Scientist: How does an antibody grip a surface that mixes acidic side chains, lysines, exposed backbone and small hydrophobic patches? That is the problem at this site on a TrmH family RNA methyltransferase from the Parcubacteria group.

The target sequence is: MKKENPKKDDGDLQSDKLGAFEFKSKTLSYDQNKPRNRADYLKWLTDEEVKKYLTEQKLNYGVLIMNLLYDNNAGNIVRSANAFGASEIILYGHKTFDRRASVGSEFYEYFRHIKFTEDIDAIFAEYEVVVAVENNSGAMPLADFKWNPTQKTLMIFGQESGGIPKEILNKCDHVVEISQFGSVRSLNVAVAAGIIMNDYCTKTRGNI

The starting Fv is: VH: QVQLQQSGPDVVRPGVSVKISCKGSGYPFIQYLMHWVKQSHAKSLEWIGVIRVYNGETKYNQKFKGKAAITVDKSSSTAYLELARLTSEDSAIYYCASSLPRKGMRYWGQGTSVTVSS VL: DIVLTQSPATLSVTPGDSVSLSCRASQTVSIYLHWYQQKSHESPRLLIKYAKFLLSGIPSRFSGSGSGTDFTLSINSVETEDFGMYFCQQTYDYPLTFGAGTKLELK

Predicted complex (target, then binder):
């Protein structure tokens, strides 16, 4: 069925958030009967256009997820990586994660997979800065930490049980912790990942 | 613009100590490691040791244990190398250099010449 | 201690020549091998990290290769500004160590 879009409203929300990004929005590309989970300002774009737009918005950091046990944390970290503009996602260990936790955001992301015990040196060498997120003595508080957006940065997030293997942790350039003032020993790893990625955005990226 | 500014040259007698300073600017000094490197007149380079500026943790080349002490003043962004009981073998150029762990030394000071003469 | 052996000790060349400098480690250093240039009366300058990755601002005529124990720095079409000392250095294990250097000089 040929369906003409209503003439594009000069809707301020769509224009403001997309900035100067240009589309061919002659037809409604978003299928309301098979919606992909996406923010409202992206409704008029095709899946390809959304990926192009998000790729142009990506920041100079990637994430590496310790995916050694099947849990929801990897999917939740993927969701946060999408929200905070990570340039790529590296899965260490198992190559799959629960896509219900990522709510379709994985479609727009760039992935690599590293088998257990291989190639971590080569991956770390591709990045100028490798930052582990770990709550231990000697870690630098996030509040004191400075991101450099001109340096290609890799953020490493551990497994909920066991954290980051010591051999990998010893190869990281920085170990950063989120300061805690309560009774728990640590935050959930996916929550910690969201806080760290948001901190990067806040410290390096202006309003979007 | 990154700069590591070292203290000026020293001419000293055998048996005394010297303290060399290295002031960092233009980069997040506290997040980096500070190394000290000796370059003898034969142009060979020897790693003396390193300090992790944030927490003061040090590691030394065994050859320099008891000879060298590395410290840092975070508030002034200044690292120090103290060399004890100098002999003629300690005459060299001493560099500070800043790096991240396991990476090459990206930022270098201009060098400090130490001459031990009787 | 990991010993780094550089060869040759001296390379005499004319501008436009292509050269290779060797660094051999006494045991594996994986990819944790770095190359420095030091010109007369200057501090060392990091050229290549992790055996093969050029730092920003380093001319593309420089390249590095190798892993494990055998490493090479290559200069394609040497220019007059390239003369000086070249050092390899490992960060695989403490103590960190340097090679003795290769002098690149005008023939």
């Amino acid at each position: 069925m040929k369906k003409e879009n209503p003439k594009k409203d000069d809707g301020d929300l769509q224009s403001d958030k997309l900035g100067a990004f240009e589309f061919k929005s002659k037809t409604l590309s978003y299928d309301q009967n098979k919606p992909r989970n996406r923010a409202d300002y992206l409704k008029w774009l095709t899946d390809e256009e959304v990926k192009k737009y998000l790729t142009e918005q990506k920041l100079n950091y990637g994430v590496l997820i310790m995916n050694l046990l099947y849990d929801n944390n990897a999917g939740n970290i993927v969701r946060s990586a999408n929200a905070f503009g990570a340039s790529e996602i590296i899965l260490y260990g198992h190559k799959t994660f629960d896509r219900r936790a990522s709510v379709g955001s994985e479609f727009y992301e760039y992935f690599r997979h590293i088998k257990f015990t291989e190639d971590i040196d080569a991956i770390f060498a591709e990045y100028e800065v490798v930052v582990a997120v770990e709550n231990n003595s000697g870690a630098m508080p996030l509040a004191d930490f400075k991101w450099n957006p001109t340096q290609k940065t890799l953020m490493i997030f551990g497994q909920e049980s066991g954290g980051i293997p010591k051999e990998i942790l010893n190869k990281c350039d920085h170990v950063v912790e989120i300061s805690q003032f309560g009774s728990v020993r640590s935050l959930n790893v996916a929550v910690a990942a969201g806080i760290i990625m948001n901190d990067y955005c806040t410290k390096t990226r202006g309003n979007i | 613009q990154v700069q590591l500014q070292q203290s000026g040259p020293d001419v000293v007698r055998p048996g005394v100590s010297v303290k060399i300073s290295c002031k960092g600017s233009g980069y997040p000094f506290i997040q980096y490691l500070m190394h000290w490197v000796k370059q003898s007149h034969a142009k060979s380079l020897e790693w003396i040791g390193v300090i992790r500026v944030y927490n003061g943790e040090t590691k030394y080349n065994q050859k320099f244990k008891g000879k060298a002490a590395i410290t840092v003043d975070k508030s002034s962004s200044t690292a120090y190398l103290e060399l004890a009981r100098l002999t003629s073998e300690d005459s060299a150029i001493y560099y500070c250099a800043s790096s991240l762990p396991r990476k090459g030394m990206r930022y270098w000071g201009q060098g400090t010449s130490v001459t031990v003469s009787s | 201690d990991i010993v780094l052996t550089q060869s040759p000790a001296t390379l005499s060349v004319t501008p436009g020549d292509s050269v290779s400098l060797s660094c051999r480690a006494s045991q594996t250093v994986s990819i944790y091998l770095h190359w420095y240039q030091q010109k007369s009366h200057e501090s060392p300058r990091l050229l290549i990290k992790y055996a093969k990755f050029l730092l920003s601002g380093i001319p593309s005529r420089f390249s590095g290769s190798g892993s494990g124990t055998d490493f090479t720095l290559s200069i394609n079409s040497v220019e007059t500004e390239d003369f000086g000392m070249y050092f390899c250095q490992q960060t695989y294990d403490y103590p960190l160590t340097f090679g003795a250097g290769t002098k690149l000089e005008l023939k």

Colleague: Burying polar groups costs them their water, so they need partners in return. All structures and outcomes here come from computation, with no affinity measured. Numbering runs sequentially along each chain. Binder residues carry VH or VL, and unlabelled residues are the target's.

At the start, CDR-H1 and CDR-H2 lie against Met140 and its surroundings, CDR-H3 meets Lys171 and Asp173, and VL covers the helix bearing Asp121 and Ala125. Each round is compared with the current lead, initially this Fv.

Scientist: What does VH L100I do in CDR-H3?

Colleague: It is expected to hurt badly. VH Leu100 rests against Asp173, but with isoleucine the complex cannot be placed reliably. The side chains are the same size, so branching next to the backbone may be what this loop cannot accommodate.

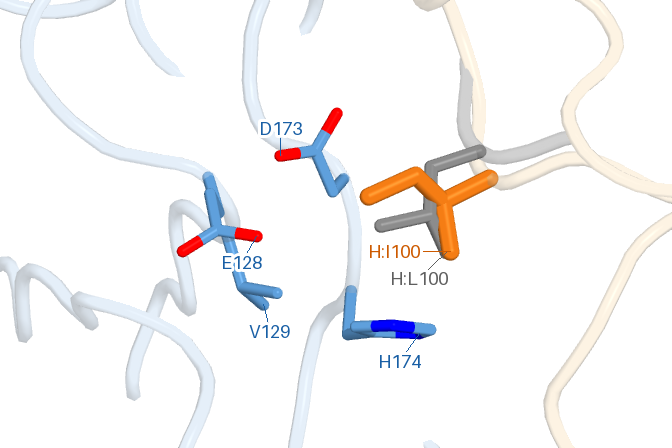
VH L100I near Val129 and Asp173, with the old side chain gray, the new one orange and target residues blue. In every panel, a dashed line is a polar contact in that particular model; the text goes by what most predictions agree on, which may be fewer bonds.

Scientist: And VH Y54V + L100N + R102S?

Colleague: That is a far poorer predicted binder, with no dependable binding mode. The original residues touch Met140 and Pro141 from CDR-H2, and Asp173 and Lys171 from CDR-H3. Smaller replacements plausibly give up too much surface, though their effects cannot be separated.

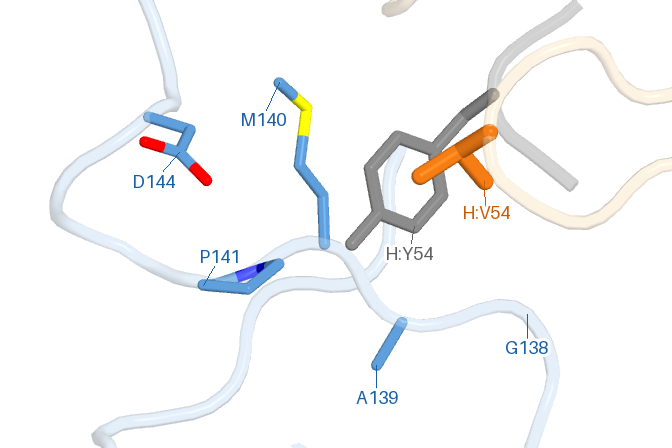
VH Y54V beside Met140 and Pro141.

Scientist: What about VH P101N + VL Y50F?

Colleague: The pair is predicted to be helpful and becomes the current lead. VH Pro101 only leans on Asp173. Asparagine hydrogen-bonds to the backbone of Asn170 and Cys172, while its own backbone bonds to Asp173. Proline has neither a side-chain amide nor a backbone NH to offer. VL Phe50 in CDR-L2 covers Ala125 as tyrosine does, so the asparagine is the likelier contributor, although it is not tested alone.

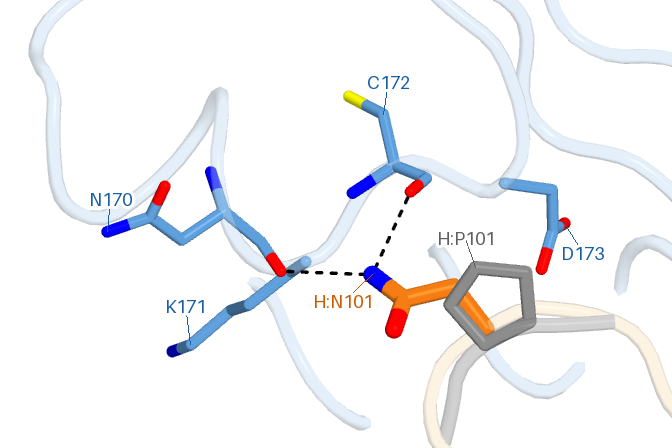
VH P101N alongside Asn170, Cys172 and Asp173.

Scientist: How does VH I30R in CDR-H1 fare?

Colleague: It is predicted to be harmless but no help, so the lead stands. Either side chain only grazes Met140, which suggests a peripheral position. The backbone of VH Gln31 loses its hydrogen bond to His174 at no evident cost.

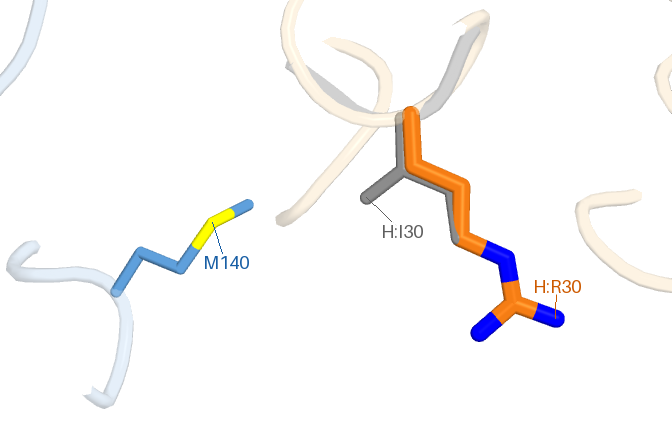
VH I30R near Met140.

Scientist: Suppose we take VH Q31L + VH Y54L + VL F53N.

Colleague: A large loss of binding is predicted, and the docking becomes uncertain. In the lead, VH Gln31 lies against Met140, Phe145 and Lys146 and bonds to the Lys146 backbone, while VH Tyr54 bonds to the Gly138 backbone. Leucine side chains can make neither bond. VL Phe53 also gives up the ring that covers Ala125, so the blame may be shared.

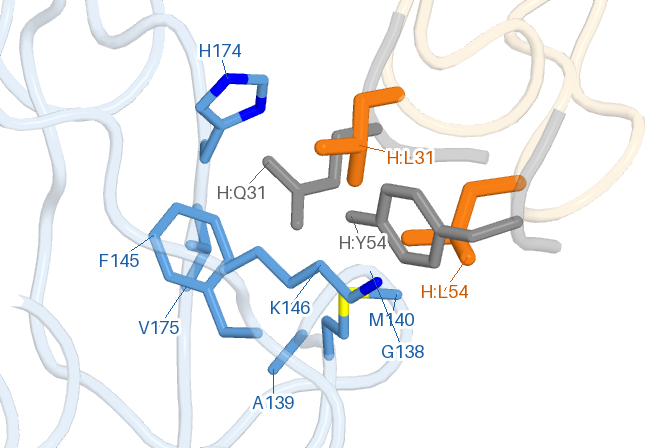
VH Q31L + Y54L among Gly138, Met140, Phe145 and Lys146.

Scientist: What happens with VH P28D in CDR-H1?

Colleague: This is a better predicted binder, and it is carried forward. Both proline and aspartate merely brush Lys146, so direct contacts do not explain the gain. Longer-range attraction to the lysine, or a freer loop backbone, might contribute.

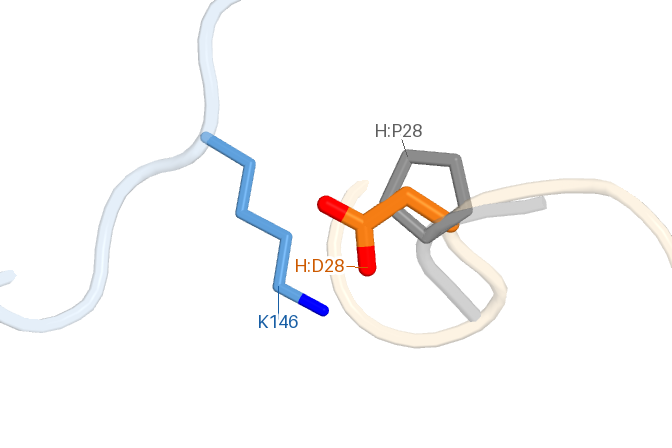
VH P28D near Lys146.

Scientist: Then VH D28Y + VH Q31T + VL S30R?

Colleague: Together they are expected to hurt. VH Tyr28 reaches Lys146 and bonds to the Asp144 backbone, but the shorter VH Thr31, while touching Met140 and His174, loses Phe145 and the bond to Lys146. In CDR-L1, VL Arg30 turns serine's hydrogen bond with Asp121 into a salt bridge, yet brings positive charge close to Lys171. These costs may outweigh the new contacts.

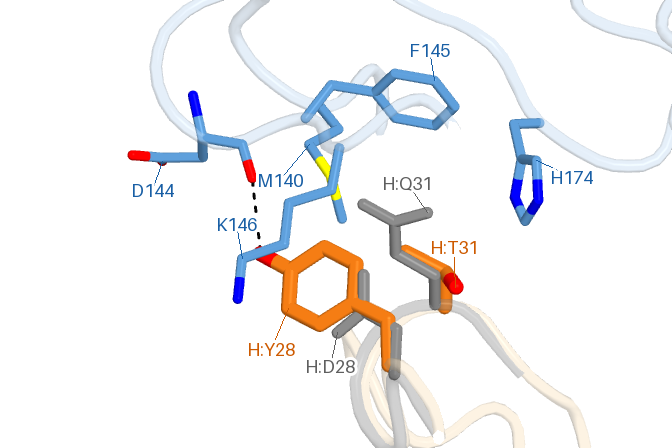
VH Q31T + D28Y around Met140, Asp144, Lys146 and His174.

Scientist: How about VH Y32L + VH Y54A + VL S30N?

Colleague: Predicted binding is poorer. VH Tyr32 in CDR-H1 hydrogen-bonds to Gln151, whereas leucine finds no lasting partner, and VH Ala54 hardly reaches Met140. VH Arg102 also loses its bond to the Asn170 backbone. VL Asn30 bonds to Asp119 as well as Asp121, and VH Tyr27 picks up Trp147 and Asn148, but that apparently does not make up for the losses.

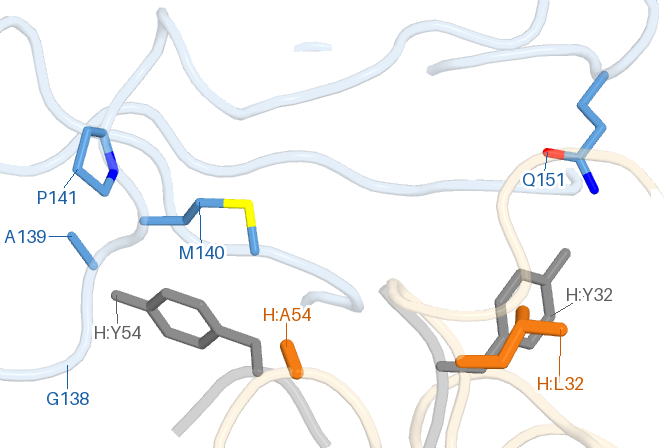
VH Y54A + Y32L with Met140 and Gln151.

Scientist: What comes of VH L100H + VL Y32R?

Colleague: The combination is predicted to be harmful. VH His100 adds Val129 to the Asp173 contact, and VL Arg32 in CDR-L1 replaces tyrosine's hydrogen bond to Asp121 with a salt bridge. Further bonds appear to Glu128 and Asp119, so the contacts do not account for the drop. Arginine's contact with the like-charged Lys171 is one possible cost.

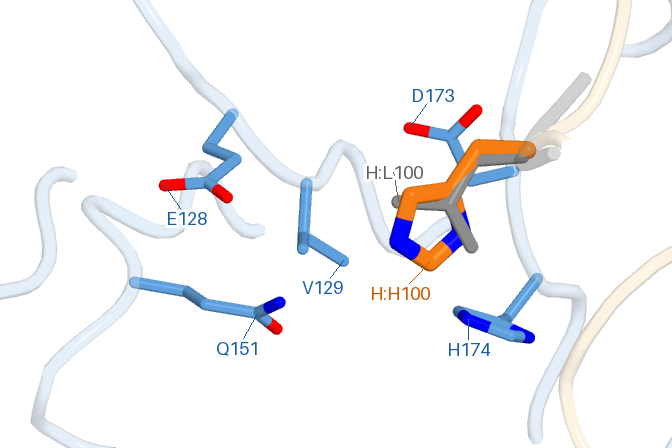
VH L100H near Val129 and Asp173.

Scientist: And VH L33N + VH K103R + VL I31V?

Colleague: This set is expected to help, and it becomes the current lead. VH Arg103 in CDR-H3 keeps lysine's salt bridge to Asp173, lies against Glu128, and bonds to the backbone of Phe124 and Tyr127. Its broad guanidinium group can serve several acceptors at once, which probably matters, though the substitution is not isolated. VH position 33 has no persistent target contact either way, and VL Val31 keeps isoleucine's contact with Asp121. Elsewhere, VH Gln31 gains packing on His174, VH Leu100 on Val129 and VL Phe53 on Glu126.

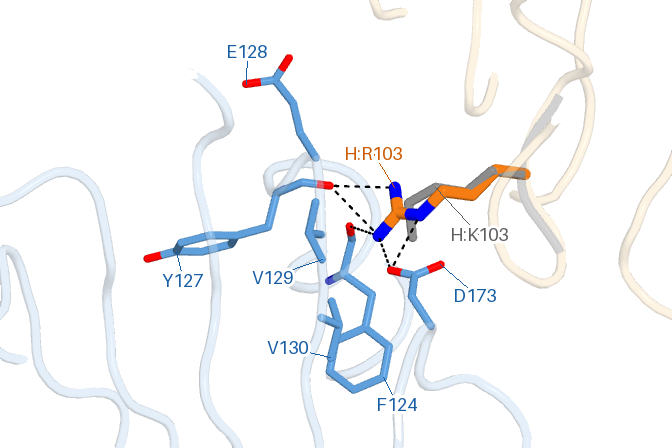
VH K103R among Phe124, Tyr127, Glu128 and Asp173.

Scientist: Where does VL Y32K + F50L leave us?

Colleague: With a poorer predicted binder. VL Tyr32 bonds to Asp121 and rests against both it and Lys171, while lysine scarcely reaches Asp121 despite the opposite charge. VL Leu50 still covers Ala125. VH Arg102 lets go of Asn170 and Lys171, and VH Leu100 of Val129, so the VL rings may help seat CDR-H3.

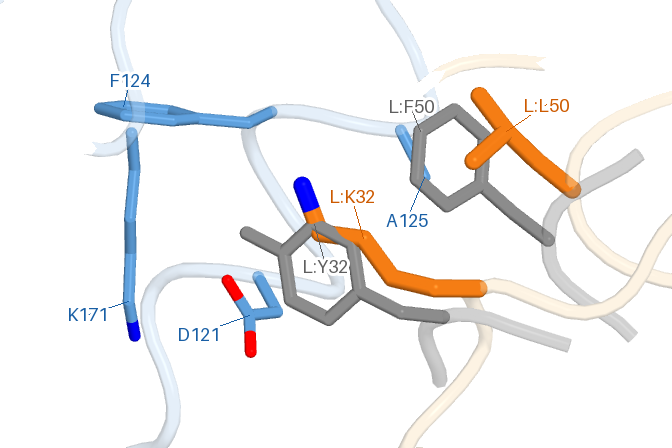
VL Y32K + F50L facing Asp121, Ala125 and Lys171.

Scientist: What does VL S30H change?

Colleague: It is predicted to be harmless, without displacing the lead. Histidine hydrogen-bonds to Asp121 as serine does, suggesting room for another polar donor here. VH Arg103 slips off Glu128 with little apparent consequence.

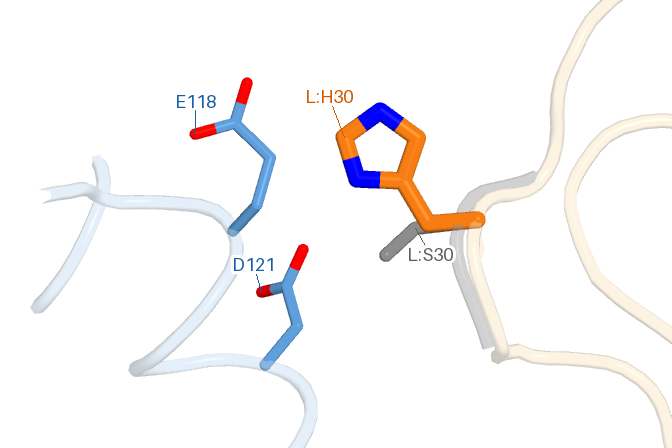
VL S30H near Glu118 and Asp121.

Scientist: What about VH N101M + R102Y + R103F?

Colleague: These are expected to hurt severely, and no trustworthy arrangement of the complex emerges. The original side chains supply backbone bonds to Asn170, Cys172, Phe124 and Tyr127, plus the Asp173 salt bridge. Largely hydrophobic replacements would probably bury those polar groups without partners.

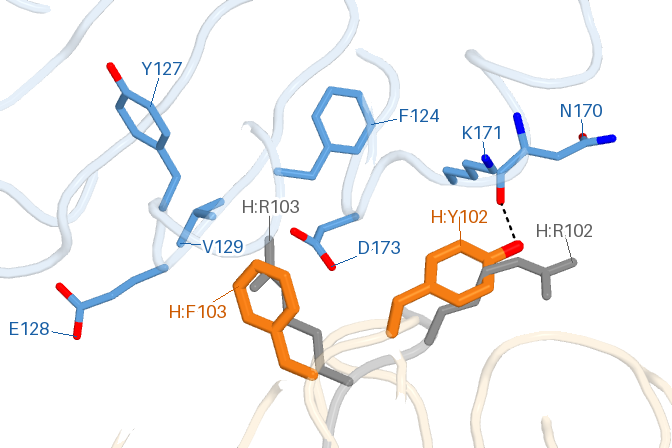
VH R103F + R102Y near Phe124, Tyr127, Asn170 and Asp173.

Scientist: And VH D28S + VH R103K + VL Y32L?

Colleague: That variant is a poorer predicted binder. VH Lys103 retains the Asp173 salt bridge but loses Phe124, Tyr127 and Glu128, consistent with arginine offering more than charge. VL Leu32 touches Asp121 without bonding to it and leaves Lys171, and VH Arg102 loses its Asn170 bond. VH Ser28, like aspartate, only skims Lys146. Any of the substitutions could contribute.

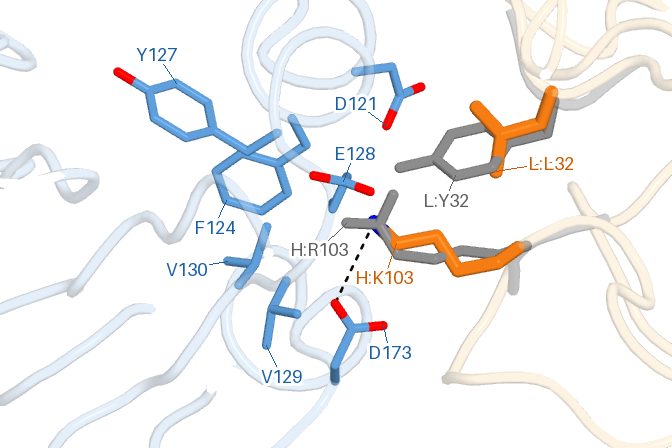
VH R103K + VL Y32L with Asp121, Phe124, Tyr127 and Asp173.

Scientist: How does VH L100F + VH R102D + VL F50L do?

Colleague: It is predicted to be very harmful, leaving the binding mode unresolved. In the lead, these positions meet Val129 and Asp173, Asn170 and Lys171, and Ala125, respectively. Aspartate cannot donate arginine's hydrogen bond to the Asn170 backbone, and it adds negative charge to a loop facing Asp173. That makes it a suspect.

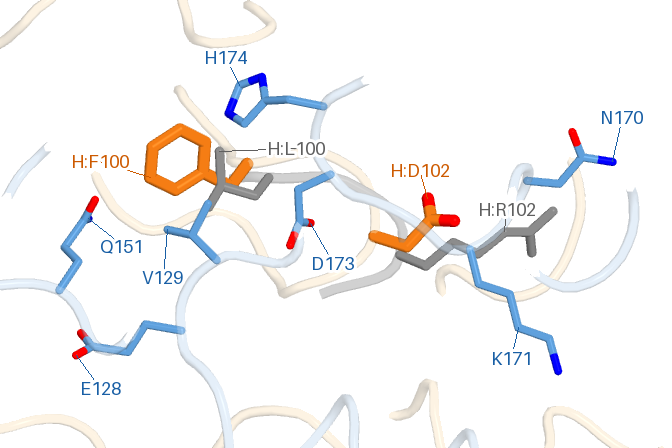
VH L100F + R102D around Val129, Asn170, Lys171 and Asp173.

Scientist: What about VH L100F alone?

Colleague: No real change in binding is predicted, and leucine stays. The ring keeps Val129 and Asp173 and extends to Gln151 and His174, while VH Gln31 loses its His174 contact. Bulk is apparently tolerated, which points the previous round's loss toward the other substitutions or their combination.

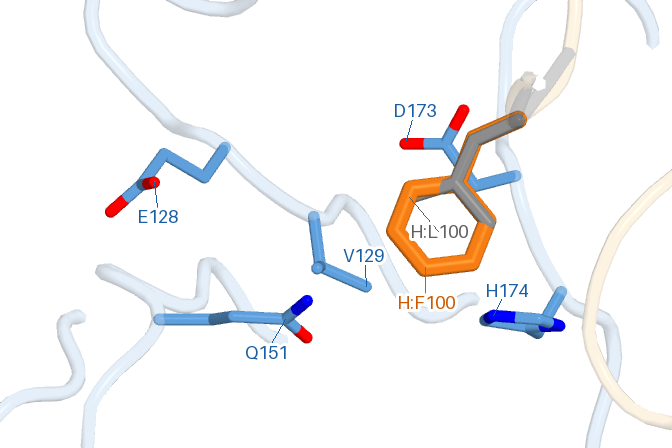
VH L100F among Val129, Gln151, Asp173 and His174.

Scientist: And VH Q31D + L100D?

Colleague: The pair is expected to hurt greatly. VH Asp31 loses Phe145 and the Lys146 backbone bond, keeping only glancing contact with Lys146 and His174. VH Asp100 leaves Val129 and sets its negative charge beside Asp173, where repulsion is likely. A new salt bridge between VH Asp28 and Lys146 does not rescue the design.

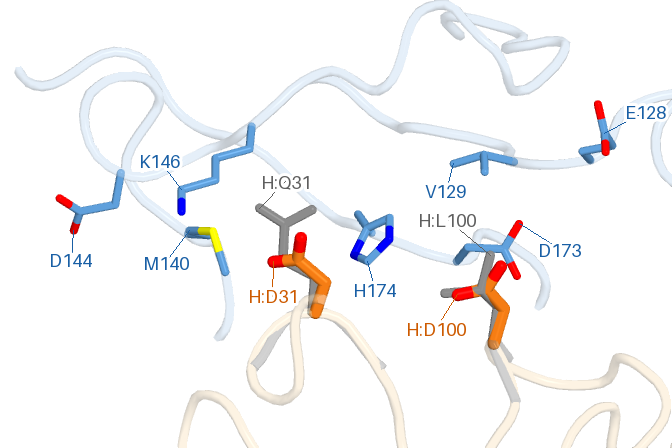
VH Q31D + L100D near Val129, Lys146, Asp173 and His174.

Scientist: Which design comes out best overall?

Colleague: The current lead, carrying VH P28D + L33N + P101N + K103R and VL I31V + Y50F. It is a far better predicted binder than the starting Fv, and its interface is modelled with confidence.

Its sequences are: VH: QVQLQQSGPDVVRPGVSVKISCKGSGYDFIQYNMHWVKQSHAKSLEWIGVIRVYNGETKYNQKFKGKAAITVDKSSSTAYLELARLTSEDSAIYYCASSLNRRGMRYWGQGTSVTVSS VL: DIVLTQSPATLSVTPGDSVSLSCRASQTVSVYLHWYQQKSHESPRLLIKFAKFLLSGIPSRFSGSGSGTDFTLSINSVETEDFGMYFCQQTYDYPLTFGAGTKLELK

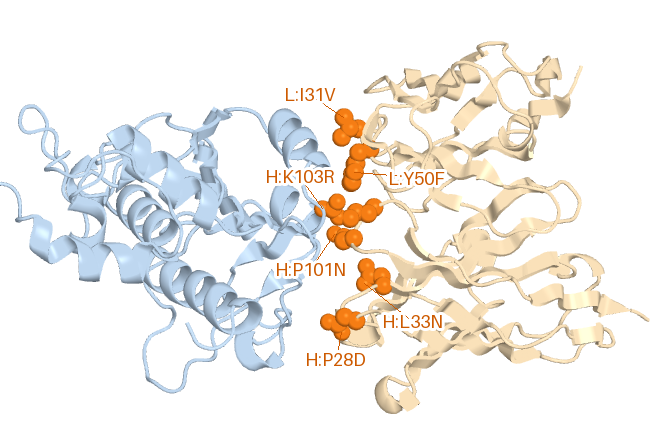
The whole final complex, with the target pale blue, the binder pale orange and side chains that differ from the start as orange spheres.

Scientist: So what does this target want from a binder?

Colleague: The predictions favor a CDR-H3 that donates hydrogen bonds to exposed backbone around Asp173. VH Asn101 and Arg102 serve the stretch from Asn170 to Cys172, while VH Arg103 links the Asp173 salt bridge to Phe124 and Tyr127. Beside them, VH position 100 suits leucine or phenylalanine against Val129.

On one flank, they favor VH Gln31 for the Lys146 backbone, VH Tyr32 for Gln151, VH Tyr54 over Met140, and aspartate over proline at VH position 28. On the other, they favor VL Tyr32 and a serine or histidine at VL position 30 for Asp121, with VL Phe50 and Phe53 over Ala125. Many of these preferences are inferred from grouped substitutions.

They argue against isoleucine at VH position 100, acidic residues near Asp173, hydrophobic replacements for the CDR-H3 donors, and shrinking the contacting aromatic side chains. Adding positive charge to CDR-L1 also looks unpromising, perhaps because Lys171 lies close to Asp121.